# Nanobody design against a Chlamydiia ArsC family regulator

The target was an ArsC family transcriptional regulator from Chlamydiia, possibly a single domain of the full protein. The site centred on a helical stretch with acidic residues at one end and nonpolar ones farther along, bordered by loops and part of another helix. All structures and binding effects described here were predicted by computation, not measured in a laboratory.

Target sequence: MKLYVYDKCSTCKKAISFLKRIECEVIIENIKKNPPTEDELFAMLTFFNGNKKKLINTSGLLYKELNLKEKIETMETKELISLLSKNGMLIKRPFLISQNRGLVGFKEEEWQQFFKPKLRP

Starting nanobody: DVQLQASGGGSVQAGGSLRLSCVASQNISSIVFMGWYRQVPGSQRERVALIGRSVIIYAGSVEGRFTISRDNAKNSIYLQMNNLKPEDSAVYYCRAYLNRPYWGQGTQVTVSS

In silico complex, binder last:
């Protein structure tokens, strides 16, 4: 299981604290230096039933600079996957991926449901 | 471990069709995504098509001509290749992704002009 984070991201810190509380060990990657691979991005897109916007950090400067708000709906999936794999700051974080499921962003309730069998220390 | 066996390659004239098959050793419903890649000697493997549960990607060079599909009952994916061109000639590889890639043996496709 891998967790892609950015050093100064407050939501990423919440996710790390959650994982510590449930004693879940993960491989931590820097999303800017080592973004998710195209395989990992396609897997995540599959987990979210093709919802492209789920994978994208819409609050970032690069999102605005590339004018992605107007482009997302018409952009081909292969182009989006390639763009995100090369621009980790465009990717919604924290980005948690396991063998057969994943999460993007941090919401306590979503993370509790995701880890439901492992919530007991 | 996922084991993959690809078949259906062969020789055809340009404009012809072939159907590739790939059988997985386990239920493909548990596999995150599968796909087809191709390689000509001296080049890197290139992605031809990927299929997840509700998402499909095609390479631009094959879009409209090739169709990827899955049959969960037969633990198989297929690549229907129509209107084949000489540049489609390659060794075609089946791939499965669970938490890492698994590769099948290649099947040769040769398209003569």
């Amino acid at each position: 299981m891998k967790l892609y984070v950015y050093d100064k991201c407050s939501t990423c810190k919440k996710a790390i604290s959650f994982l510590k509380r449930i004693e879940c060990e993960v491989i931590i990657e820097n999303i800017k230096k080592n973004p998710p691979t195209e395989d990992e991005l396609f897997a995540m897109l599959t987990f979210f039933n093709g919802n492209k916007k789920k994978l994208i950090n819409t609050s970032g400067l690069l999102y605005k600079e590339l004018n992605l708000k107007e482009k997302i709906e018409t952009m081909e999936t292969k182009e989006l996957i390639s763009l995100l794999s090369k621009n980790g700051m465009l990717i919604k974080r924290p980005f948690l991926i396991s063998q057969n499921r994943g999460l993007v962003g941090f919401k306590e309730e979503e993370w509790q449901q995701f880890f439901k069998p492992k919530l007991r220390p | 471990d996922v084991q993959l066996q690809a078949s259906g390659g062969g020789s055809v004239q340009a404009g012809g069709s072939l159907r590739l098959s790939c059988v997985a050793s386990q239920n493909i419903s548990s596999i995150v995504f599968m796909g087809w890649y191709r390689q000509v000697p001296g080049s890197q493997r290139e992605r031809v098509a990927l299929i997840g549960r509700s998402v499909i990607i095609y390479a631009g060079s094959v879009e409209g001509r090739f169709t990827i599909s899955r049959d969960n009952a037969k633990n198989s994916i297929y690549l229907q290749m129509n209107n084949l061109k000489p540049e489609d000639s390659a060794v075609y590889y089946c791939r499965a992704y669970l938490n890492r890639p698994y590769w099948g043996q290649g099947t040769q496709v040769t398209v003569s002009s």

Residues are numbered sequentially along each chain, without an antibody numbering scheme.

In the starting model, the binder's Phe33 (CDR1) and Leu50, Val55 and Ile57 (CDR2) gathered around target Phe42. Binder Arg47 and Arg95 formed salt bridges with target Glu38 and Asp39, respectively, and CDR3 reached target Gln99. Each candidate was made from the running best, initially this starting design, and compared with it.

## 1. Phe33Asn and Leu50Gly

Combining Phe33Asn in CDR1 with Leu50Gly in CDR2 made the modelled interaction far weaker. Phe33 had rested against target Asp39, Phe42 and Ala43, and Leu50 against Phe42; the variant had no reliable pose. A small amide and a glycine probably left the target's aromatic ring poorly covered, though the effects of the two could not be separated.

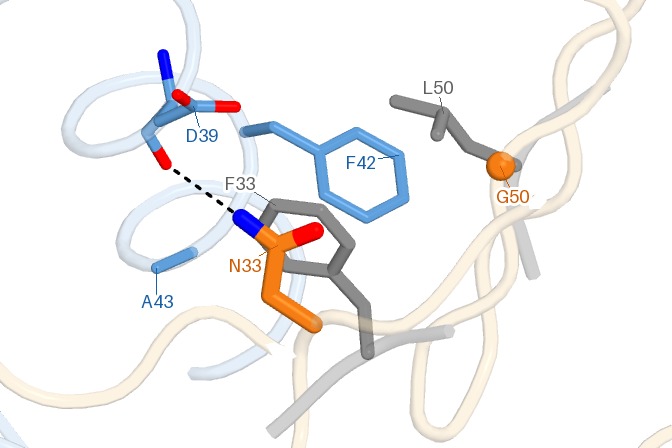
Phe33Asn and Leu50Gly near target Asp39, Phe42 and Ala43, with old side chains in gray, new ones in orange and target residues in blue. Dashes in these pictures mark polar contacts in a single prediction; only those that persist from model to model count as bonds in the text.

## 2. Ser54Asp

With Ser54Asp in CDR2, the modelled interaction became stronger, and this candidate became the running best. Serine had grazed target Asn49 and Gly50, while aspartate grazed only Asn49. Such marginal contact did not explain the gain, which may have come from the added charge or the loop's shape.

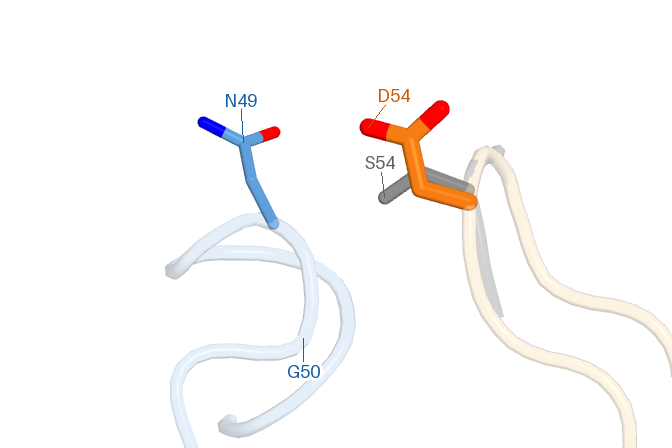
Ser54Asp beside target Asn49 and Gly50.

## 3. Asp54Thr

Asp54Thr, at the same CDR2 position, weakened the modelled interaction sharply, so aspartate stayed. Threonine brushed target Asn49 and Gly50, just as serine had, leaving no obvious cause in the contacts. Besides lacking the charge, threonine branches close to the backbone and may have suited this loop poorly.

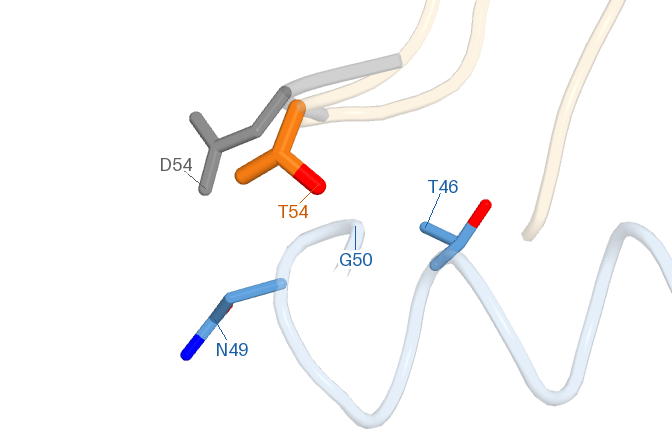
Asp54Thr with target Thr46, Asn49 and Gly50.

## 4. Tyr97Glu

The CDR3 substitution Tyr97Glu gave a much weaker modelled interaction. Tyrosine had lain against target Asp39 and Ala43, whereas the glutamate variant could not be placed with confidence. Losing the ring and bringing a negative charge toward Asp39 were both plausible causes.

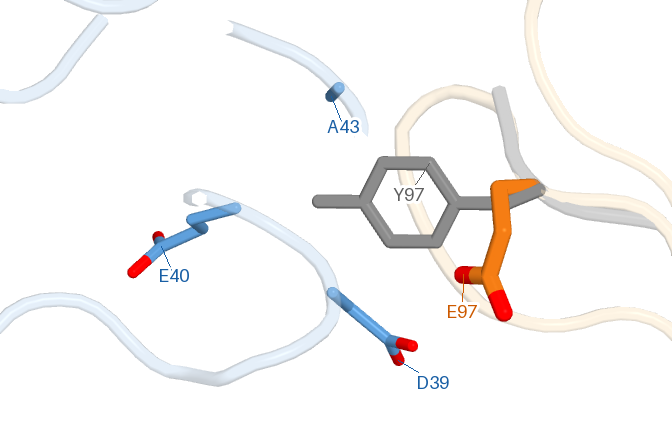
Tyr97Glu laid onto the earlier design's pose, with target Asp39, Glu40 and Ala43.

## 5. Leu50Asp and Tyr97Asp

The modelled interaction was far weaker with Leu50Asp in CDR2 and Tyr97Asp in CDR3. Leu50 had met target Phe42, and Tyr97 had covered Asp39 and Ala43, but no dependable pose emerged for the variant. One carboxylate would have faced a nonpolar ring and the other an acidic surface, so either could have been responsible.

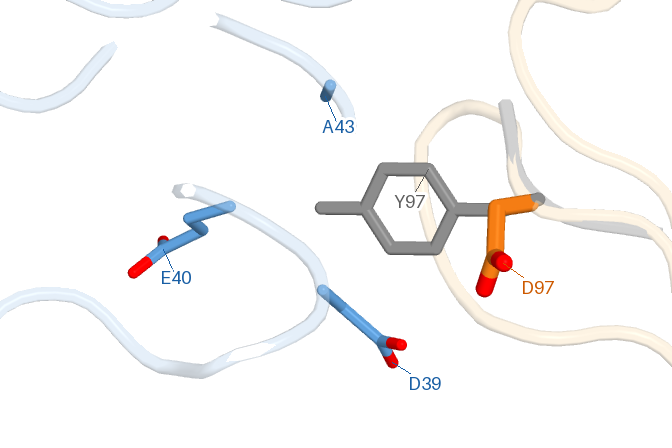
Tyr97Asp laid onto the earlier design's pose, near target Asp39, Glu40 and Ala43.

## 6. Gly52Trp

Gly52Trp in CDR2 greatly weakened the modelled interaction. Glycine had sat just within reach of target Phe42 and Thr46; with tryptophan, the binder's placement became uncertain. The light contact probably reflected a close backbone approach to the helix, with no room for a bulky indole.

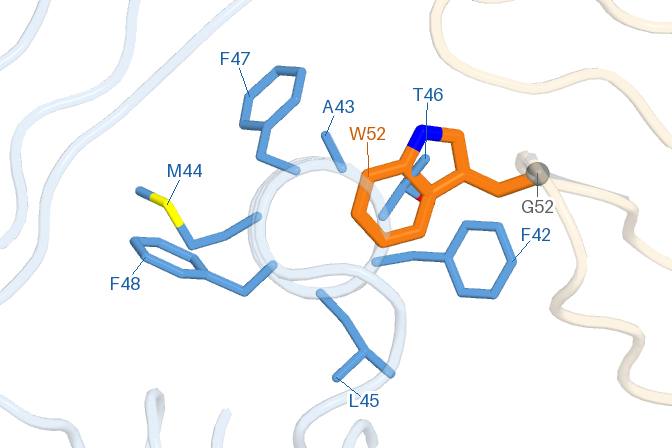
Gly52Trp laid onto the earlier design's pose, against the target stretch from Phe42 to Phe48.

## 7. Ile57Met and Leu98Ile

Together, Ile57Met in CDR2 and Leu98Ile in CDR3 strengthened the modelled interaction, and both were carried forward. Methionine kept isoleucine's contacts with target Phe42, Thr77 and Lys78, and binder residue 98 only skimmed target Gln99 before and after. The gain came despite the loss of a backbone hydrogen bond between binder Tyr58 and target Lys78. Flexible methionine may have fitted better, but the contacts did not show this, and neither substitution could be credited alone.

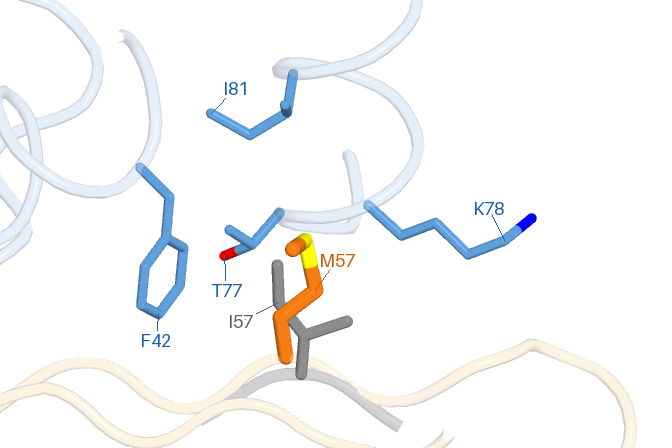
Ile57Met among target Phe42, Thr77, Lys78 and Ile81.

## 8. Arg95Asn

After Arg95Asn in CDR3, the modelled interaction was much weaker. Arginine had formed a salt bridge with target Asp39, and the asparagine variant had no trustworthy pose. Short and neutral, asparagine could supply neither the reach nor the charge, which suggested that this pairing helped anchor the binder.

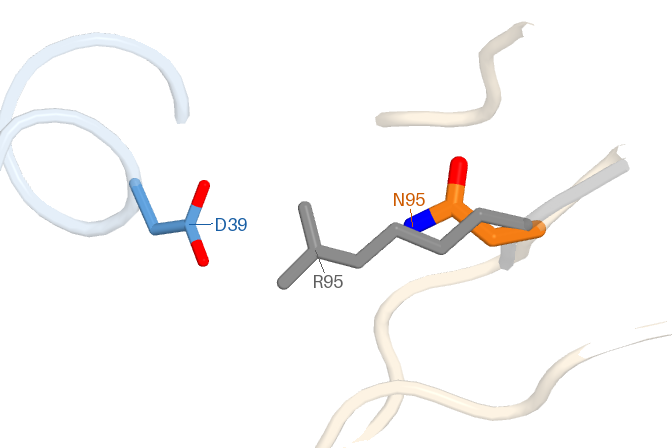
Arg95Asn laid onto the earlier design's pose, opposite target Asp39.

## 9. Val55Trp

A far weaker modelled interaction followed Val55Trp in CDR2. Valine had nestled against target Phe42 and Leu45, while tryptophan left the pose in doubt. Both side chains are hydrophobic, so size was the likelier problem.

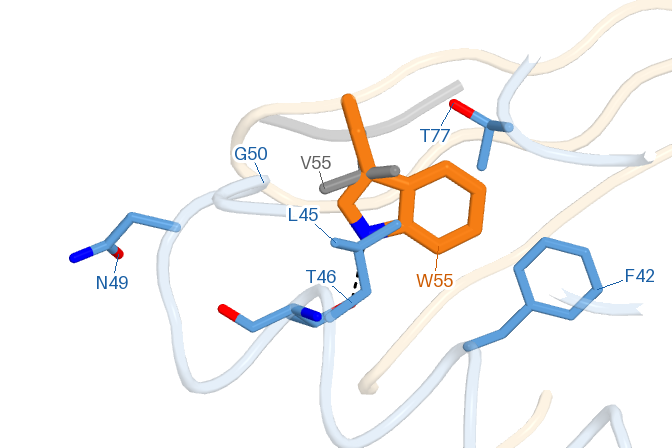
Val55Trp with target Phe42, Leu45, Thr46, Asn49, Gly50 and Thr77.

## 10. Ile98Tyr

Ile98Tyr in CDR3 made the modelled interaction weaker, and isoleucine was retained. Both residues made only glancing contact with target Gln99. The larger ring thus found no new partner, but the contacts gave no reason for the decline.

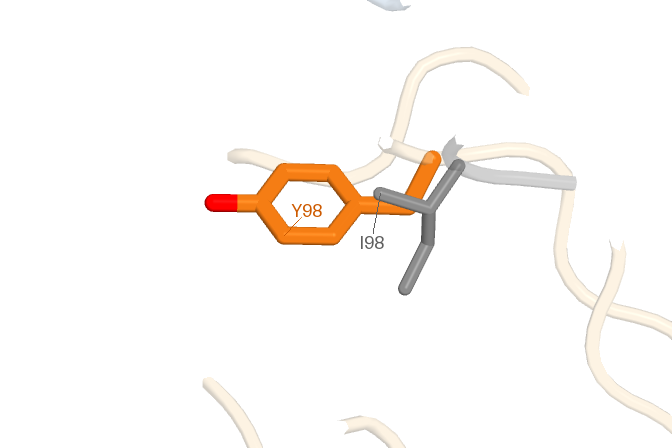
Ile98Tyr, with no target residue close enough to be drawn.

## 11. Asn99His

Asn99His in CDR3 left the modelled interaction about the same and was not adopted. Histidine leaned against target Gln99 as asparagine had. Either polar side chain appeared able to provide that contact, with no advantage from the ring.

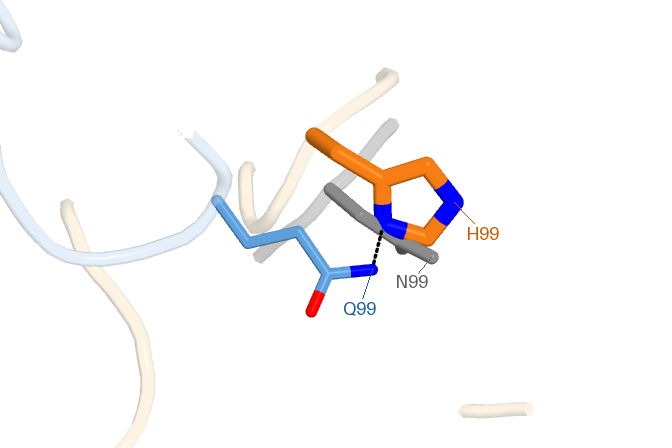
Binder Asn99His next to target Gln99.

## 12. Phe33Tyr

With Phe33Tyr in CDR1, the modelled interaction weakened greatly. Phenylalanine had fitted against target Asp39, Phe42 and Ala43, but the tyrosine variant yielded no convincing pose. The only addition was a hydroxyl, which may have crowded the helix or been buried without a hydrogen-bond partner. This substitution showed that position 33 was sensitive on its own.

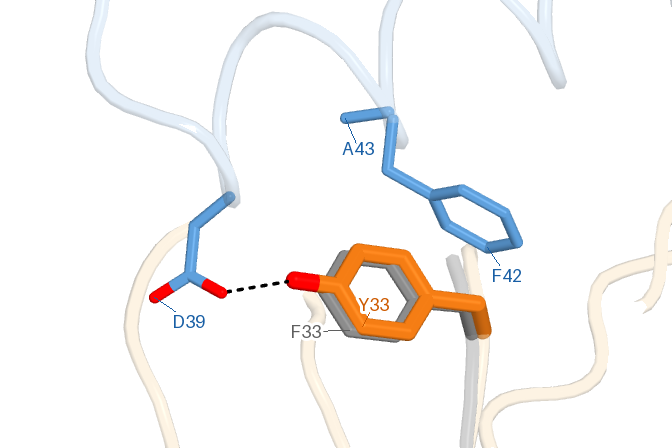
Phe33Tyr facing target Asp39, Phe42 and Ala43.

## 13. Gly52Leu and Asn99Lys

Pairing Gly52Leu in CDR2 with Asn99Lys in CDR3 produced a much weaker modelled interaction. Gly52 had brushed target Phe42 and Thr46, and Asn99 had rested on target Gln99; the variant could not be reliably positioned. Crowding at position 52 would agree with the tryptophan result, although a contribution from lysine could not be excluded.

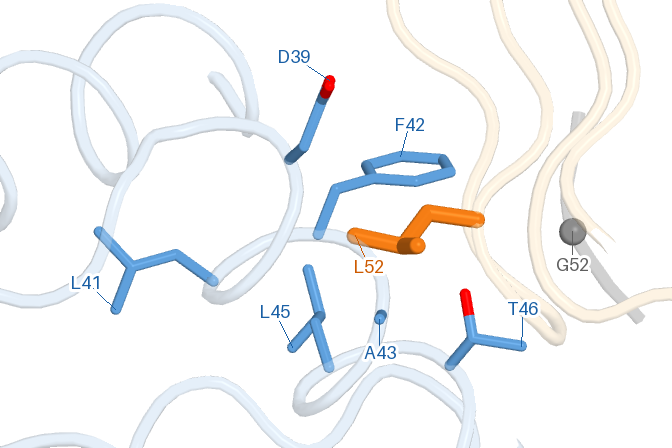
Gly52Leu laid onto the earlier design's pose, near target Phe42, Thr46 and neighbouring helix residues.

## 14. Phe33Leu and Arg95Lys

Phe33Leu in CDR1 and Arg95Lys in CDR3 together left the modelled interaction far weaker. Phe33 had covered target Asp39, Phe42 and Ala43, with Arg95 bridging to Asp39, and the variant had no well-defined pose. Leucine remained hydrophobic and lysine positive, so the flat shape of the ring, the geometry of the guanidinium group or both probably mattered.

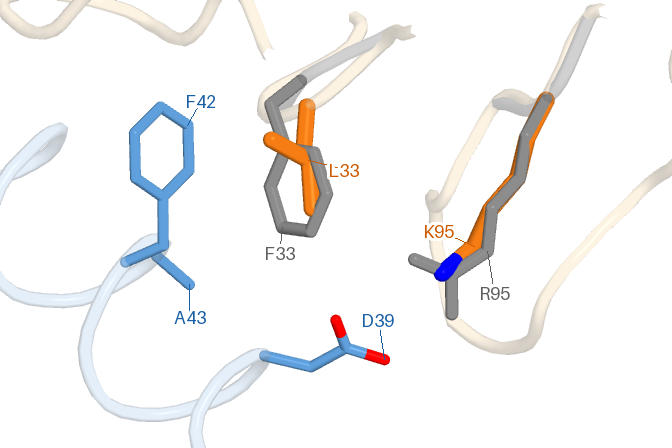
Phe33Leu and Arg95Lys laid onto the earlier design's pose, with target Asp39, Phe42 and Ala43.

## 15. Arg53Gly

Arg53Gly in CDR2 strengthened the modelled interaction and gave a new running best. Arginine had made only faint contact with target Thr46, and glycine did the same. The contacts offered no explanation; removing a long, little-used side chain may have let the loop settle more easily against the helix.

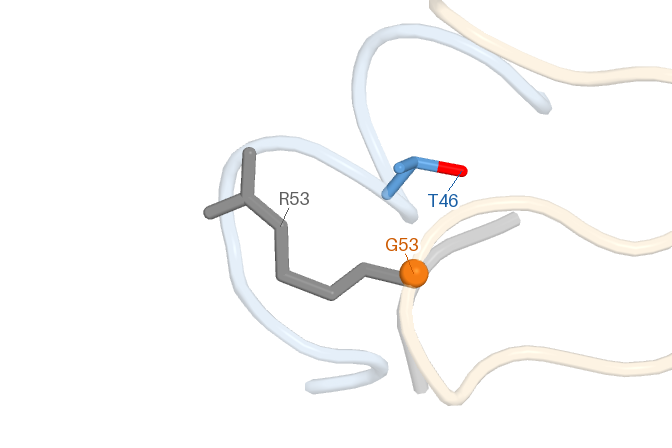
Arg53Gly beside target Thr46.

## 16. Tyr97Trp

The modelled interaction was essentially unchanged by Tyr97Trp in CDR3, so tyrosine stayed. In the running best, tyrosine lay against target Asp39, while tryptophan extended over Glu40 and Ala43 as well. The position evidently had room for a larger aromatic ring, but the wider contact brought no predicted benefit.

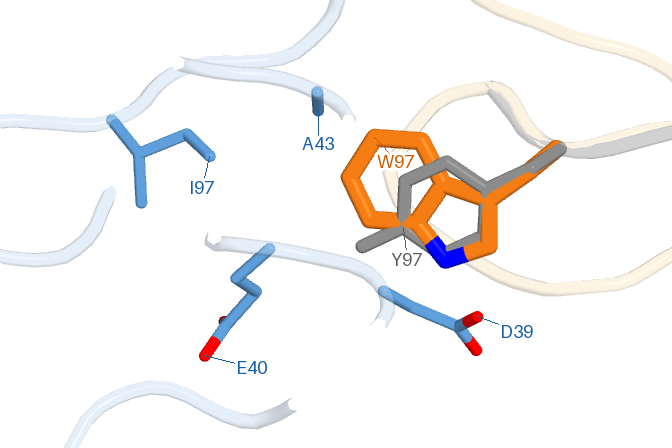
Binder Tyr97Trp with target Asp39, Glu40, Ala43 and Ile97.

## 17. Tyr97Ile

Tyr97Ile in CDR3 made the modelled interaction far weaker. Tyrosine had rested on target Asp39, whereas isoleucine gave no credible pose. Since tryptophan was tolerated and both glutamate and isoleucine were not, the position appeared to need a broad aromatic face, and hydrophobicity alone was insufficient.

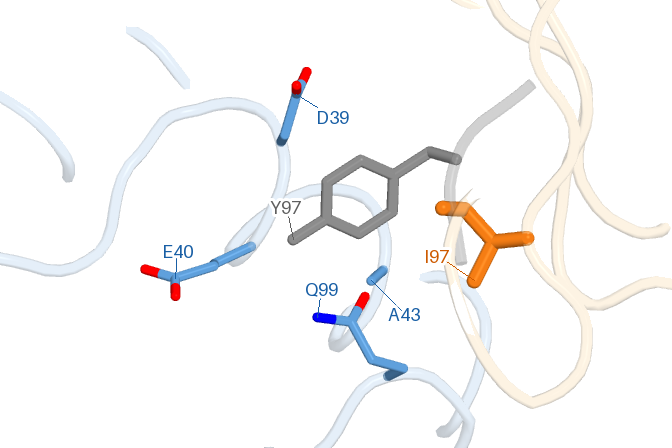
Tyr97Ile near target Asp39, Glu40, Ala43 and Gln99.

## 18. Asn99Gly

The modelled interaction grew stronger with Asn99Gly in CDR3, which was carried into the running best. Asparagine had pressed against target Gln99, while glycine formed a backbone-to-backbone hydrogen bond with it. Glycine's small size and conformational freedom probably allowed an approach that asparagine and histidine had not.

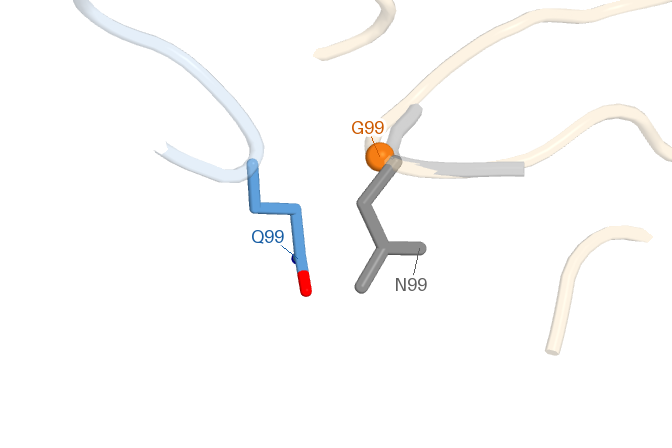
Binder Asn99Gly alongside target Gln99.

## 19. Met57Leu

Met57Leu in CDR2 made no appreciable difference to the modelled interaction, and methionine was kept. Leucine contacted target Phe42, Thr77 and Lys78, as methionine had. A nonpolar side chain of about this size seemed sufficient, with no particular need for sulfur.

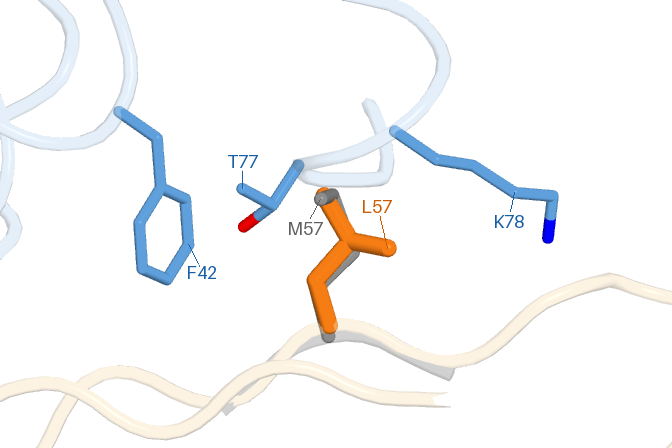
Met57Leu among target Phe42, Thr77 and Lys78.

## The resulting design

Candidate 18 was the best overall, carrying Arg53Gly, Ser54Asp, Ile57Met, Leu98Ile and Asn99Gly. Its modelled interaction was far stronger than the starting design's, and its interface was predicted with confidence.

Final nanobody: DVQLQASGGGSVQAGGSLRLSCVASQNISSIVFMGWYRQVPGSQRERVALIGGDVIMYAGSVEGRFTISRDNAKNSIYLQMNNLKPEDSAVYYCRAYIGRPYWGQGTQVTVSS

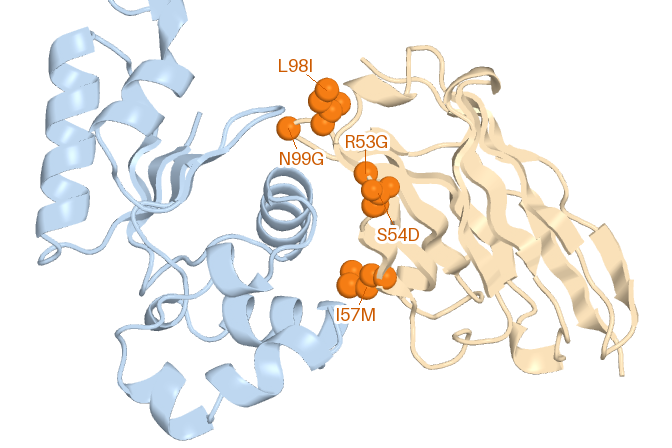
The final complex, with the target in pale blue, the binder in pale orange and side chains that differ from the start as orange spheres.

## What this target wants from a binder

The predictions favored a closely fitted nonpolar cluster around target Phe42, made of binder Phe33, Leu50, compact Val55, and methionine or leucine at 57. Even an added hydroxyl at 33 was costly. Leu50 was only changed alongside other residues, so its individual importance remained uncertain. At target Asp39, the predictions favored Arg95 for the salt bridge and an aromatic residue, tyrosine or tryptophan, at 97.

Around this core, the preferred binder residues were glycine at 52 and 53 near the helix, aspartate at 54, isoleucine over tyrosine at 98, and glycine at 99 for a backbone hydrogen bond to target Gln99. Binder Val32 against target Ala43, Phe47 and Asn100, and the salt bridge from binder Arg47 to target Glu38, were present but untested. So was a potentially repulsive approach of binder Glu63 to target Glu76.

The predictions argued against bulk at binder positions 52 and 55, threonine at 54, acidic or aliphatic replacements at 97, and loss of the charge at 95. They favored preserving the core's shape and charge while adjusting the loop residues at its edges.